# A minibinder against the helix-and-strand face of FabG

The binder covered a largely nonpolar surface made of a long helix, the exposed edge of a β-strand and part of a second helix. This surface belongs to FabG, the 3-oxoacyl-[acyl-carrier-protein] reductase of bacterial fatty acid synthesis. All structures were computer models, and every binding outcome was predicted from them rather than measured.

Target sequence: MIVLCSSRAFQRGAAGHAAYTAAKGGVVGLTRTFSREFAPHIRVNAVAPGLIVTRMTESLVAQIGRQRAAEIPLGRFGRPDEVAHVVVFLCSDGASYVTGQLLTVDGGTLNSS

Starting binder, 71 residues: MQLLIILTVEGDRQYLSAKLLDKNGNILSEIPPIPVSPGLSEEEQEKFRQIVRRRLREFFKGKVKVVNIEQ

The binder's first strand paired with the target strand through backbone hydrogen bonds to Arg43, Asn45 and Val47, while its first helix lay against the target's Leu30, Phe34, Glu37 and Phe38. Each variant mutated the running best binder and was compared with it.

## The helix contact

V52L and R53I changed two helix residues: binder Val52 had rested on target Phe34 and Phe38, and binder Arg53 had formed a salt bridge with target Glu37. Predicted affinity fell. Of the two target rings, the leucine kept only Phe34, and the isoleucine made little contact. Binder Arg49 took over the salt bridge, which apparently did not make up for the altered packing.

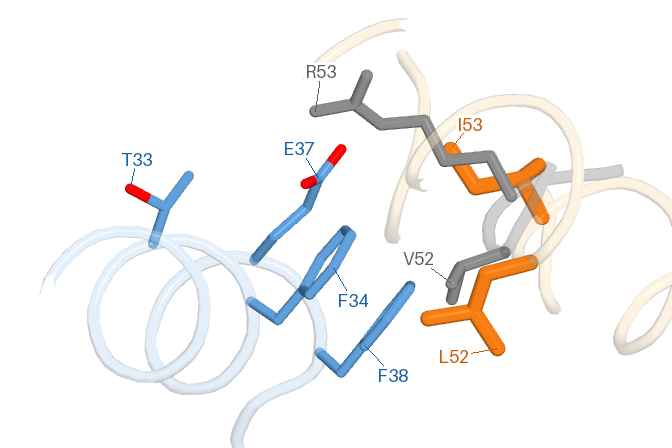
V52L and R53I near target Phe34, Glu37 and Phe38, with old side chains gray, new ones orange and target residues blue. The close-ups each come from a single predicted structure, whose polar contacts are dashed; the description keeps to bonds found in a majority of the models.

## The paired strand and its neighbors

The next variant combined L3Y, L4D, L20A and L21K. Binder Leu3 had contacted target Phe34, Phe38 and Val44, and binder Leu4 had met target Ala46, Val47 and Val87. The binder's Leu20 and Leu21 had touched target Ile42 and Cys91, respectively. The set was predicted to be very harmful, and no reliable complex emerged. Placing charges against nonpolar surface was a plausible cause.

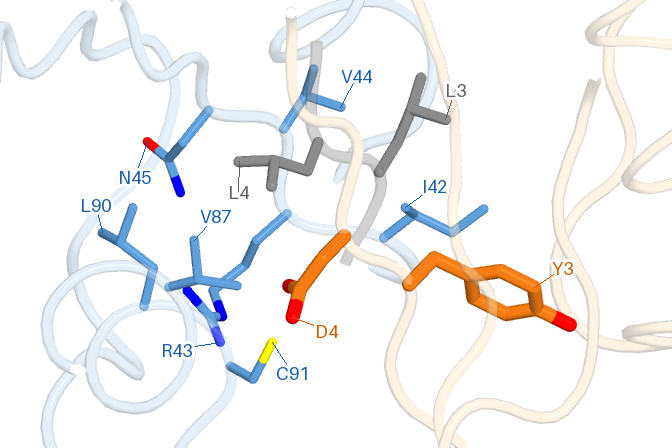
L3Y and L4D, laid onto the earlier pose, near target Val44, Asn45 and Val87.

E10L and L16N altered binder Glu10, which had no consistent target contact, and binder Leu16, which grazed target Val27 and Leu30. This was a much poorer predicted binder, with no dependable placement. Such sparse contacts did not explain the result, though asparagine may have weakened the binder's own core.

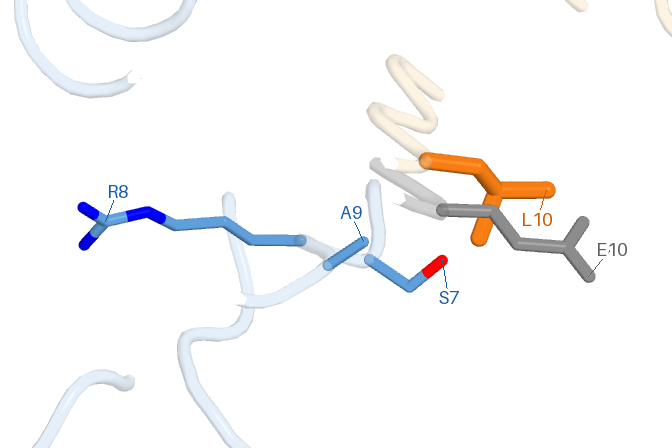
E10L with target Ser7, Arg8 and Ala9.

L3D came with Q45F, F60Y and E70Q. Besides the binder's Leu3, these replaced its Gln45 (on target Gly26 and Leu30), Phe60 (on target Ile42) and Glu70 (near the like charge of target Glu37). Predicted affinity dropped sharply, and the binding geometry became uncertain. An aspartate beside the target's phenylalanines probably cost more than any relief of repulsion could repay.

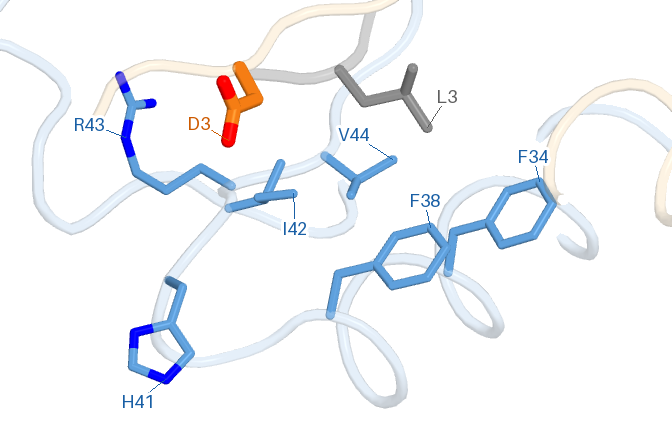
L3D, laid onto the earlier pose, near target Phe34, Phe38 and Val44.

M1I, L3F, K19E and V52F were tried together. Binder Met1 had touched target Ile42 and bonded to the backbone of target Arg43, while binder Lys19 only brushed target Ile2 and Leu4. The binder's Leu3 and Val52 had shared the two target phenylalanines. The combination was expected to reduce affinity greatly and gave no credible pose. Two added rings may have crowded that shared patch.

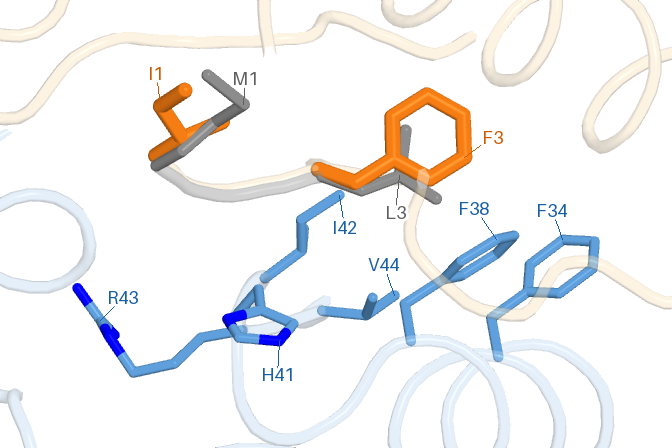
L3F and M1I near target Phe34, Phe38, Ile42 and Val44.

L4Y, Q14F, V52Q and E70W again changed binder Leu4, Val52 and Glu70, along with binder Gln14, which lightly met target Ala19, Tyr20 and Ala23. They were predicted to impair binding severely, leaving the complex unresolved. Tyrosine may have been too large for the leucine's site, and glutamine too polar for the valine's.

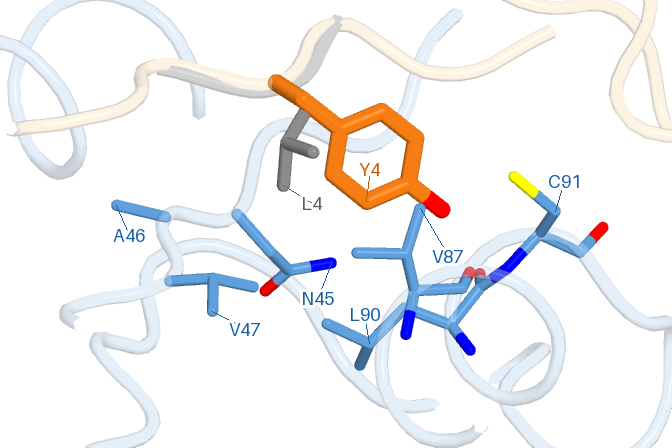
L4Y near target Ala46, Val47 and Val87.

Another variant carried Q2E, V9I, L16F and L20M. Binder Gln2 had hydrogen-bonded to target Asn45 and leaned on target Leu90, and binder Val9 had touched target Tyr20. The binder's Leu16 and Leu20 had lain by the target's long helix and Ile42, respectively. Predicted affinity fell steeply, with no trustworthy pose. The cause was unclear, although a new charge beside target Leu90 was one candidate.

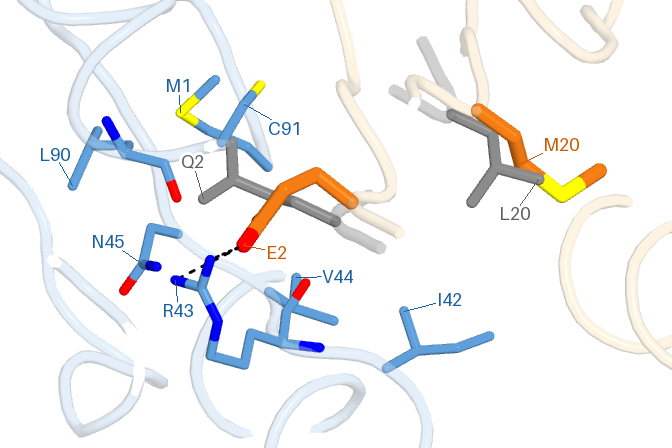
Q2E and L20M near target Ile42, Asn45 and Leu90.

## The two ends of the long target helix

L7Q, V9F, L56V and F60A spanned the site. Binder Leu7 had contacted target Tyr20, Ala23, Lys24 and Val27, with binder Val9 also on that tyrosine. At the far end, binder Leu56 and Phe60 had met target Phe38 and Ile42, respectively. The set was predicted to be harmless but no help, and the starting design remained the running best.

The glutamine kept the backbone bond to target Val47 and lay on target Val27 and Ala48. The phenylalanine retained target Tyr20 and added a backbone hydrogen bond to target Ser6. The valine still reached target Phe38, while the alanine lost contact. These margins seemed tolerant, though gains may have offset losses.

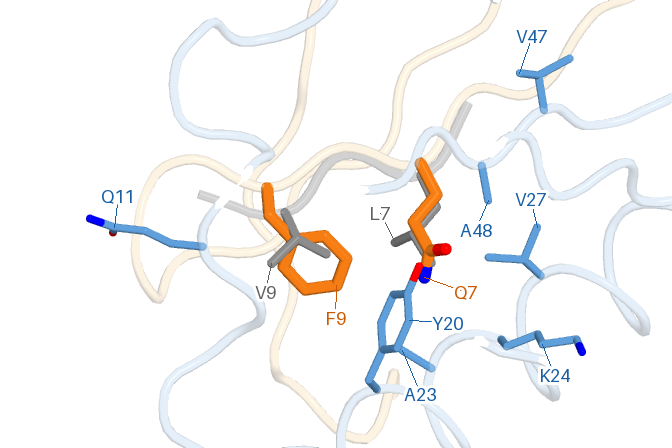
L7Q and V9F near target Tyr20, Lys24, Val27 and Ala48.

V9M, Q14L, E30I and L40F came next. Binder Val9 and Gln14 had bordered target Tyr20, binder Glu30 had no stable partner, and binder Leu40 had covered target Ala23, Gly26 and Val27. Predicted affinity rose, making this the running best. The methionine reached target Ala9 and Tyr20, the leucine settled on the same tyrosine, and the isoleucine stayed off the target. The phenylalanine lay across target Gly26, Val27 and Leu30, where glycine leaves room for a ring. Fuller nonpolar coverage probably helped, although no single mutation could be credited.

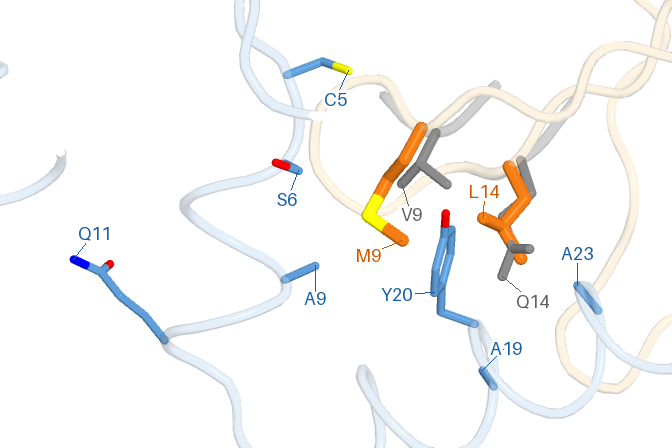
V9M and Q14L near target Ala9, Ala19, Tyr20 and Ala23.

## The aromatic patch and nearby strand

L3F was paired with R49T. Binder Leu3 now rested on target Phe38 and Val44, and binder Arg49 on target Leu30 and Phe34. Predicted affinity was essentially unchanged, and neither mutation was kept. The new ring held the backbone pairing and target Val44 but lost target Phe38, while the threonine kept only target Phe34. L3F could thus be tolerated, suggesting that its earlier showing depended on the accompanying mutations.

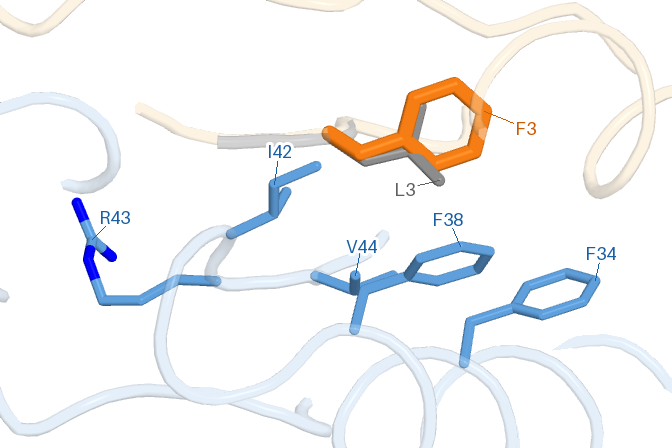
L3F near target Phe34, Phe38 and Val44.

I6A, D12T, Q45M and R53V replaced the binder's Ile6 (on target Val47), Asp12 (no regular contact), Gln45 (just reaching target Gly26 and Leu30) and Arg53 (paired with target Glu37). The result was a poorer predicted binder. Neither the alanine nor the threonine engaged the target, while the methionine met target Leu30 and the valine target Phe38. Binder Arg49 again took the salt bridge, giving up target Leu30. Lost strand packing and the displaced charge pair were both plausible costs.

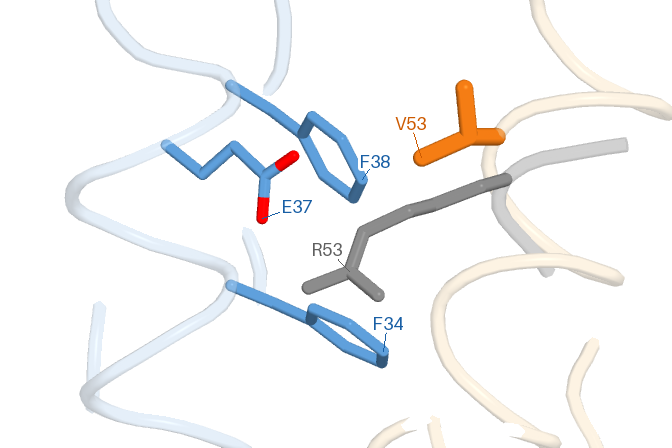
R53V near target Phe34, Glu37 and Phe38.

## Around the second target helix

Q2M and K23E changed binder Gln2, which had met target Asn45 and Leu90, and binder Lys23, which skimmed target Cys91, Ser92 and Asp93. The pair was expected to enhance affinity and was carried forward. The methionine gave up the side-chain hydrogen bond but nestled against target Arg43, Asn45, Leu90 and Cys91. The glutamate remained peripheral, so broader nonpolar packing was the likelier explanation.

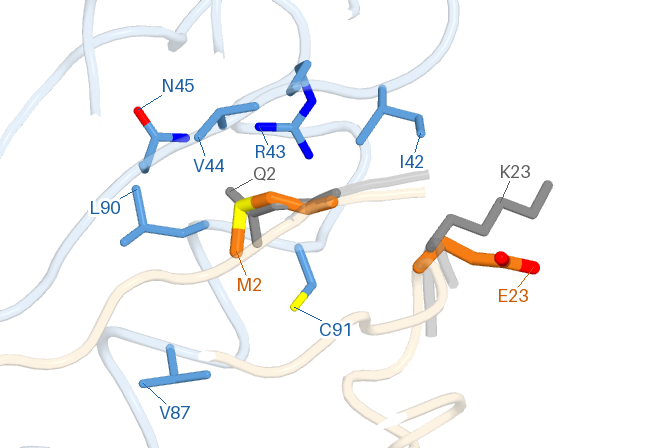
Q2M and K23E near target Arg43, Asn45, Leu90 and Cys91.

D12H, L21F, R49K and V66P followed. In this model, binder Asp12 had touched target Arg12, binder Leu21 target Cys91, and binder Arg49 target Leu30 and Phe34. Binder Val66 had no lasting contact. The set was predicted to improve binding and became the running best. The phenylalanine spanned target Val87 and Cys91, the lysine preserved the arginine's packing, and neither histidine nor proline held the target. The ring's added coverage may have supplied the gain, but it was never tested alone.

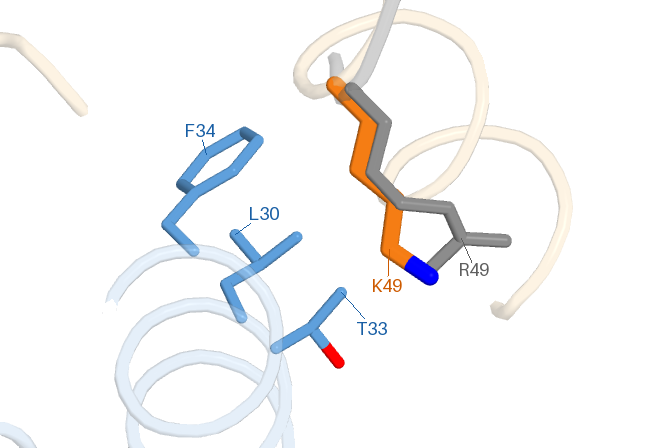
R49K near target Leu30, Thr33 and Phe34.

## The middle of the interface

I5F, L7Y, F40A and K49Q all lay along the long target helix. Binder Ile5 had contacted target Leu30, Thr31, Phe34 and Ala46, and binder Leu7 the stretch from target Tyr20 to Val27. Binder Phe40 had covered target Ala23, Gly26, Val27 and Leu30, with binder Lys49 on target Leu30 and Phe34. Predicted affinity fell a long way.

The new phenylalanine added target Val44, the tyrosine hydrogen-bonded to the backbone of target Tyr20 and Lys24, and the glutamine kept the lysine's partners. However, the alanine lost all contact, binder Leu3 and Val52 left target Phe38, and binder Phe48 left target Leu30. Bulkier strand residues may have pried neighbors away just as a large contact was removed.

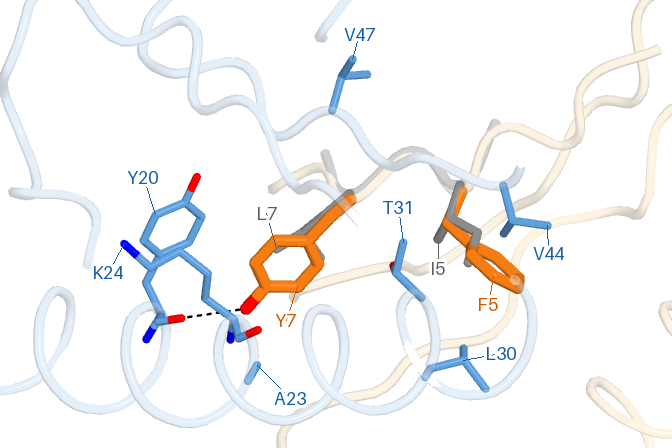
I5F and L7Y near target Tyr20, Lys24, Leu30, Thr31 and Val44.

I6A recurred with Q45E, replacing binder Ile6 on target Val47 and binder Gln45 at the fringe of target Gly26 and Leu30. This was predicted to be harmful. The alanine scarcely reached target Val47, and the glutamate lay against nonpolar target Leu30. Both I6A variants had lost ground, suggesting that the larger side chain mattered, though neither isolated it.

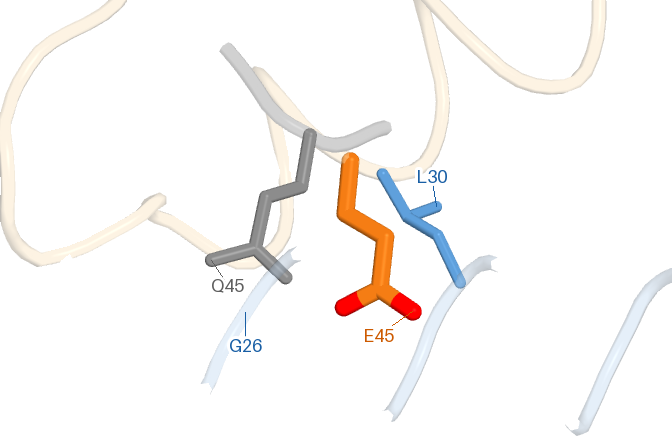
Q45E near target Gly26 and Leu30.

## Strand and helix together

L3H, L7P, V52A and R53H altered binder Leu3 and Leu7, both backbone-bonded to the target strand, and binder Val52 and Arg53, which met target Phe34 and, respectively, target Phe38 and Glu37. The variant was a far poorer predicted binder and could not be placed reliably. Proline lacks a backbone amide hydrogen and probably disrupted the pairing, while alanine offered less nonpolar surface.

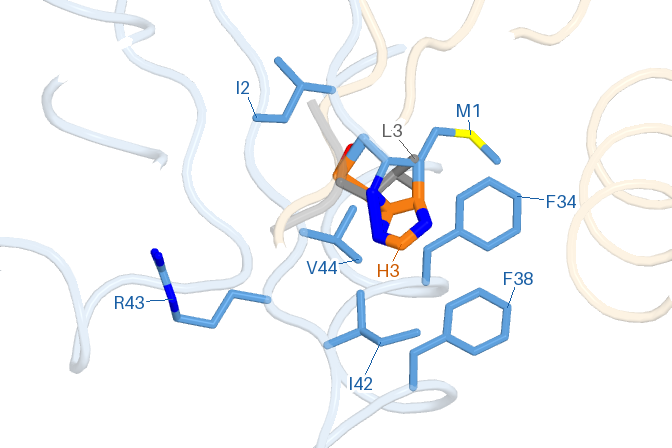
L3H near target Phe34, Phe38 and Val44.

L4K, K49E, V52M and R53Y replaced binder Leu4, seated on target Asn45, Ala46, Val47 and Val87, and the binder's Lys49, Val52 and Arg53 around target Phe34. A large loss of affinity was predicted, with no convincing complex. The lysine probably faced a nonpolar site, while the helix became more acidic near target Glu37.

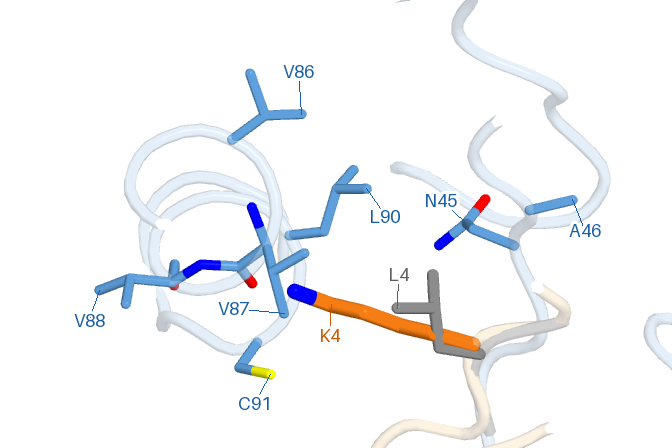
L4K, laid onto the earlier pose, near target Ala46, Val87 and Leu90.

M1N, L4N, D22W and V52W changed the binder's Met1 (backbone-bonded to target Arg43), Leu4 (by target Val47 and Val87), Asp22 (grazing target Cys91) and Val52 (on the two target phenylalanines). They were predicted to impair binding greatly. Binder Asn1 and Trp22 made no stable contact, binder Asn4 moved to target Met1, and binder Trp52 met target Ile2 and Phe34. The binder appeared to have shifted, perhaps because a polar residue and an oversized one no longer fitted the original site.

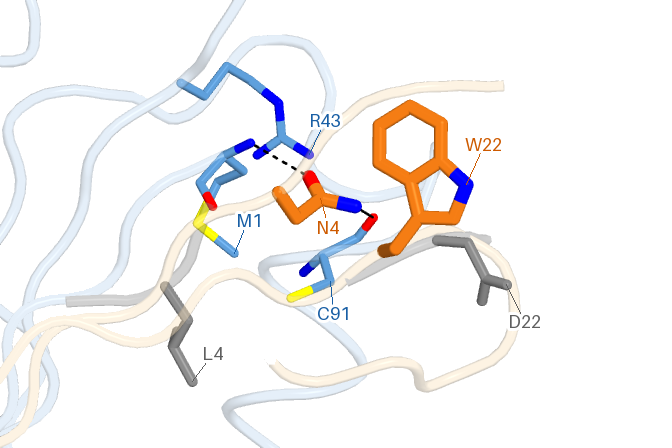
L4N and D22W with target Met1, Arg43 and Cys91, the old binder laid onto the new pose.

## What the surface favored

The best design carried Q2M, V9M, D12H, Q14L, L21F, K23E, E30I, L40F, R49K and V66P. It was a far better predicted binder than the start, with a confidently modeled interface.

Final sequence: MMLLIILTMEGHRLYLSAKLFDENGNILSIIPPIPVSPGFSEEEQEKFKQIVRRRLREFFKGKVKPVNIEQ

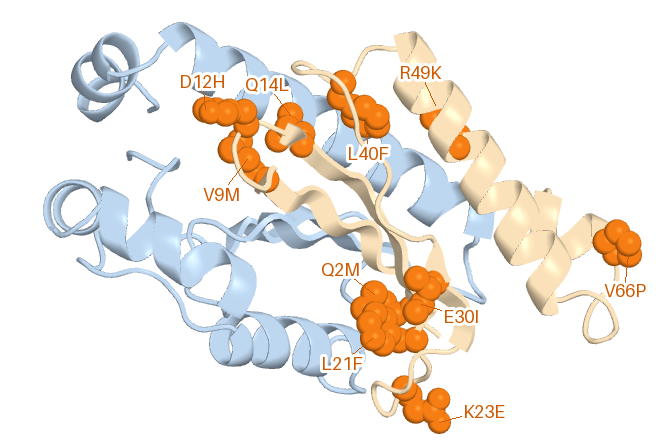
The final complex, with the target pale blue, the binder pale orange and side chains that differ from the start as orange spheres.

Mutations always came in groups, so individual preferences remained inferences. The predictions favored an intact binder strand paired with target Arg43, Asn45 and Val47, carrying aliphatic side chains at binder positions 3 to 7. Every replacement of binder Leu4 accompanied a large predicted loss, whereas phenylalanine at 3 and glutamine at 7 were each tolerated once. On the binder helix, the models preferred compact Val52 against target Phe34 and Phe38, with Arg53 pairing with target Glu37.

Predicted gains came with added nonpolar coverage around that center: binder Met2 and Phe21 by target Val87, Leu90 and Cys91, binder Met9 and Leu14 on target Tyr20, and binder Phe40 over target Gly26. The predictions argued against charges at binder positions 3 and 4, proline in the paired strand, extra bulk at 52, and trimming 6 or 40 to alanine.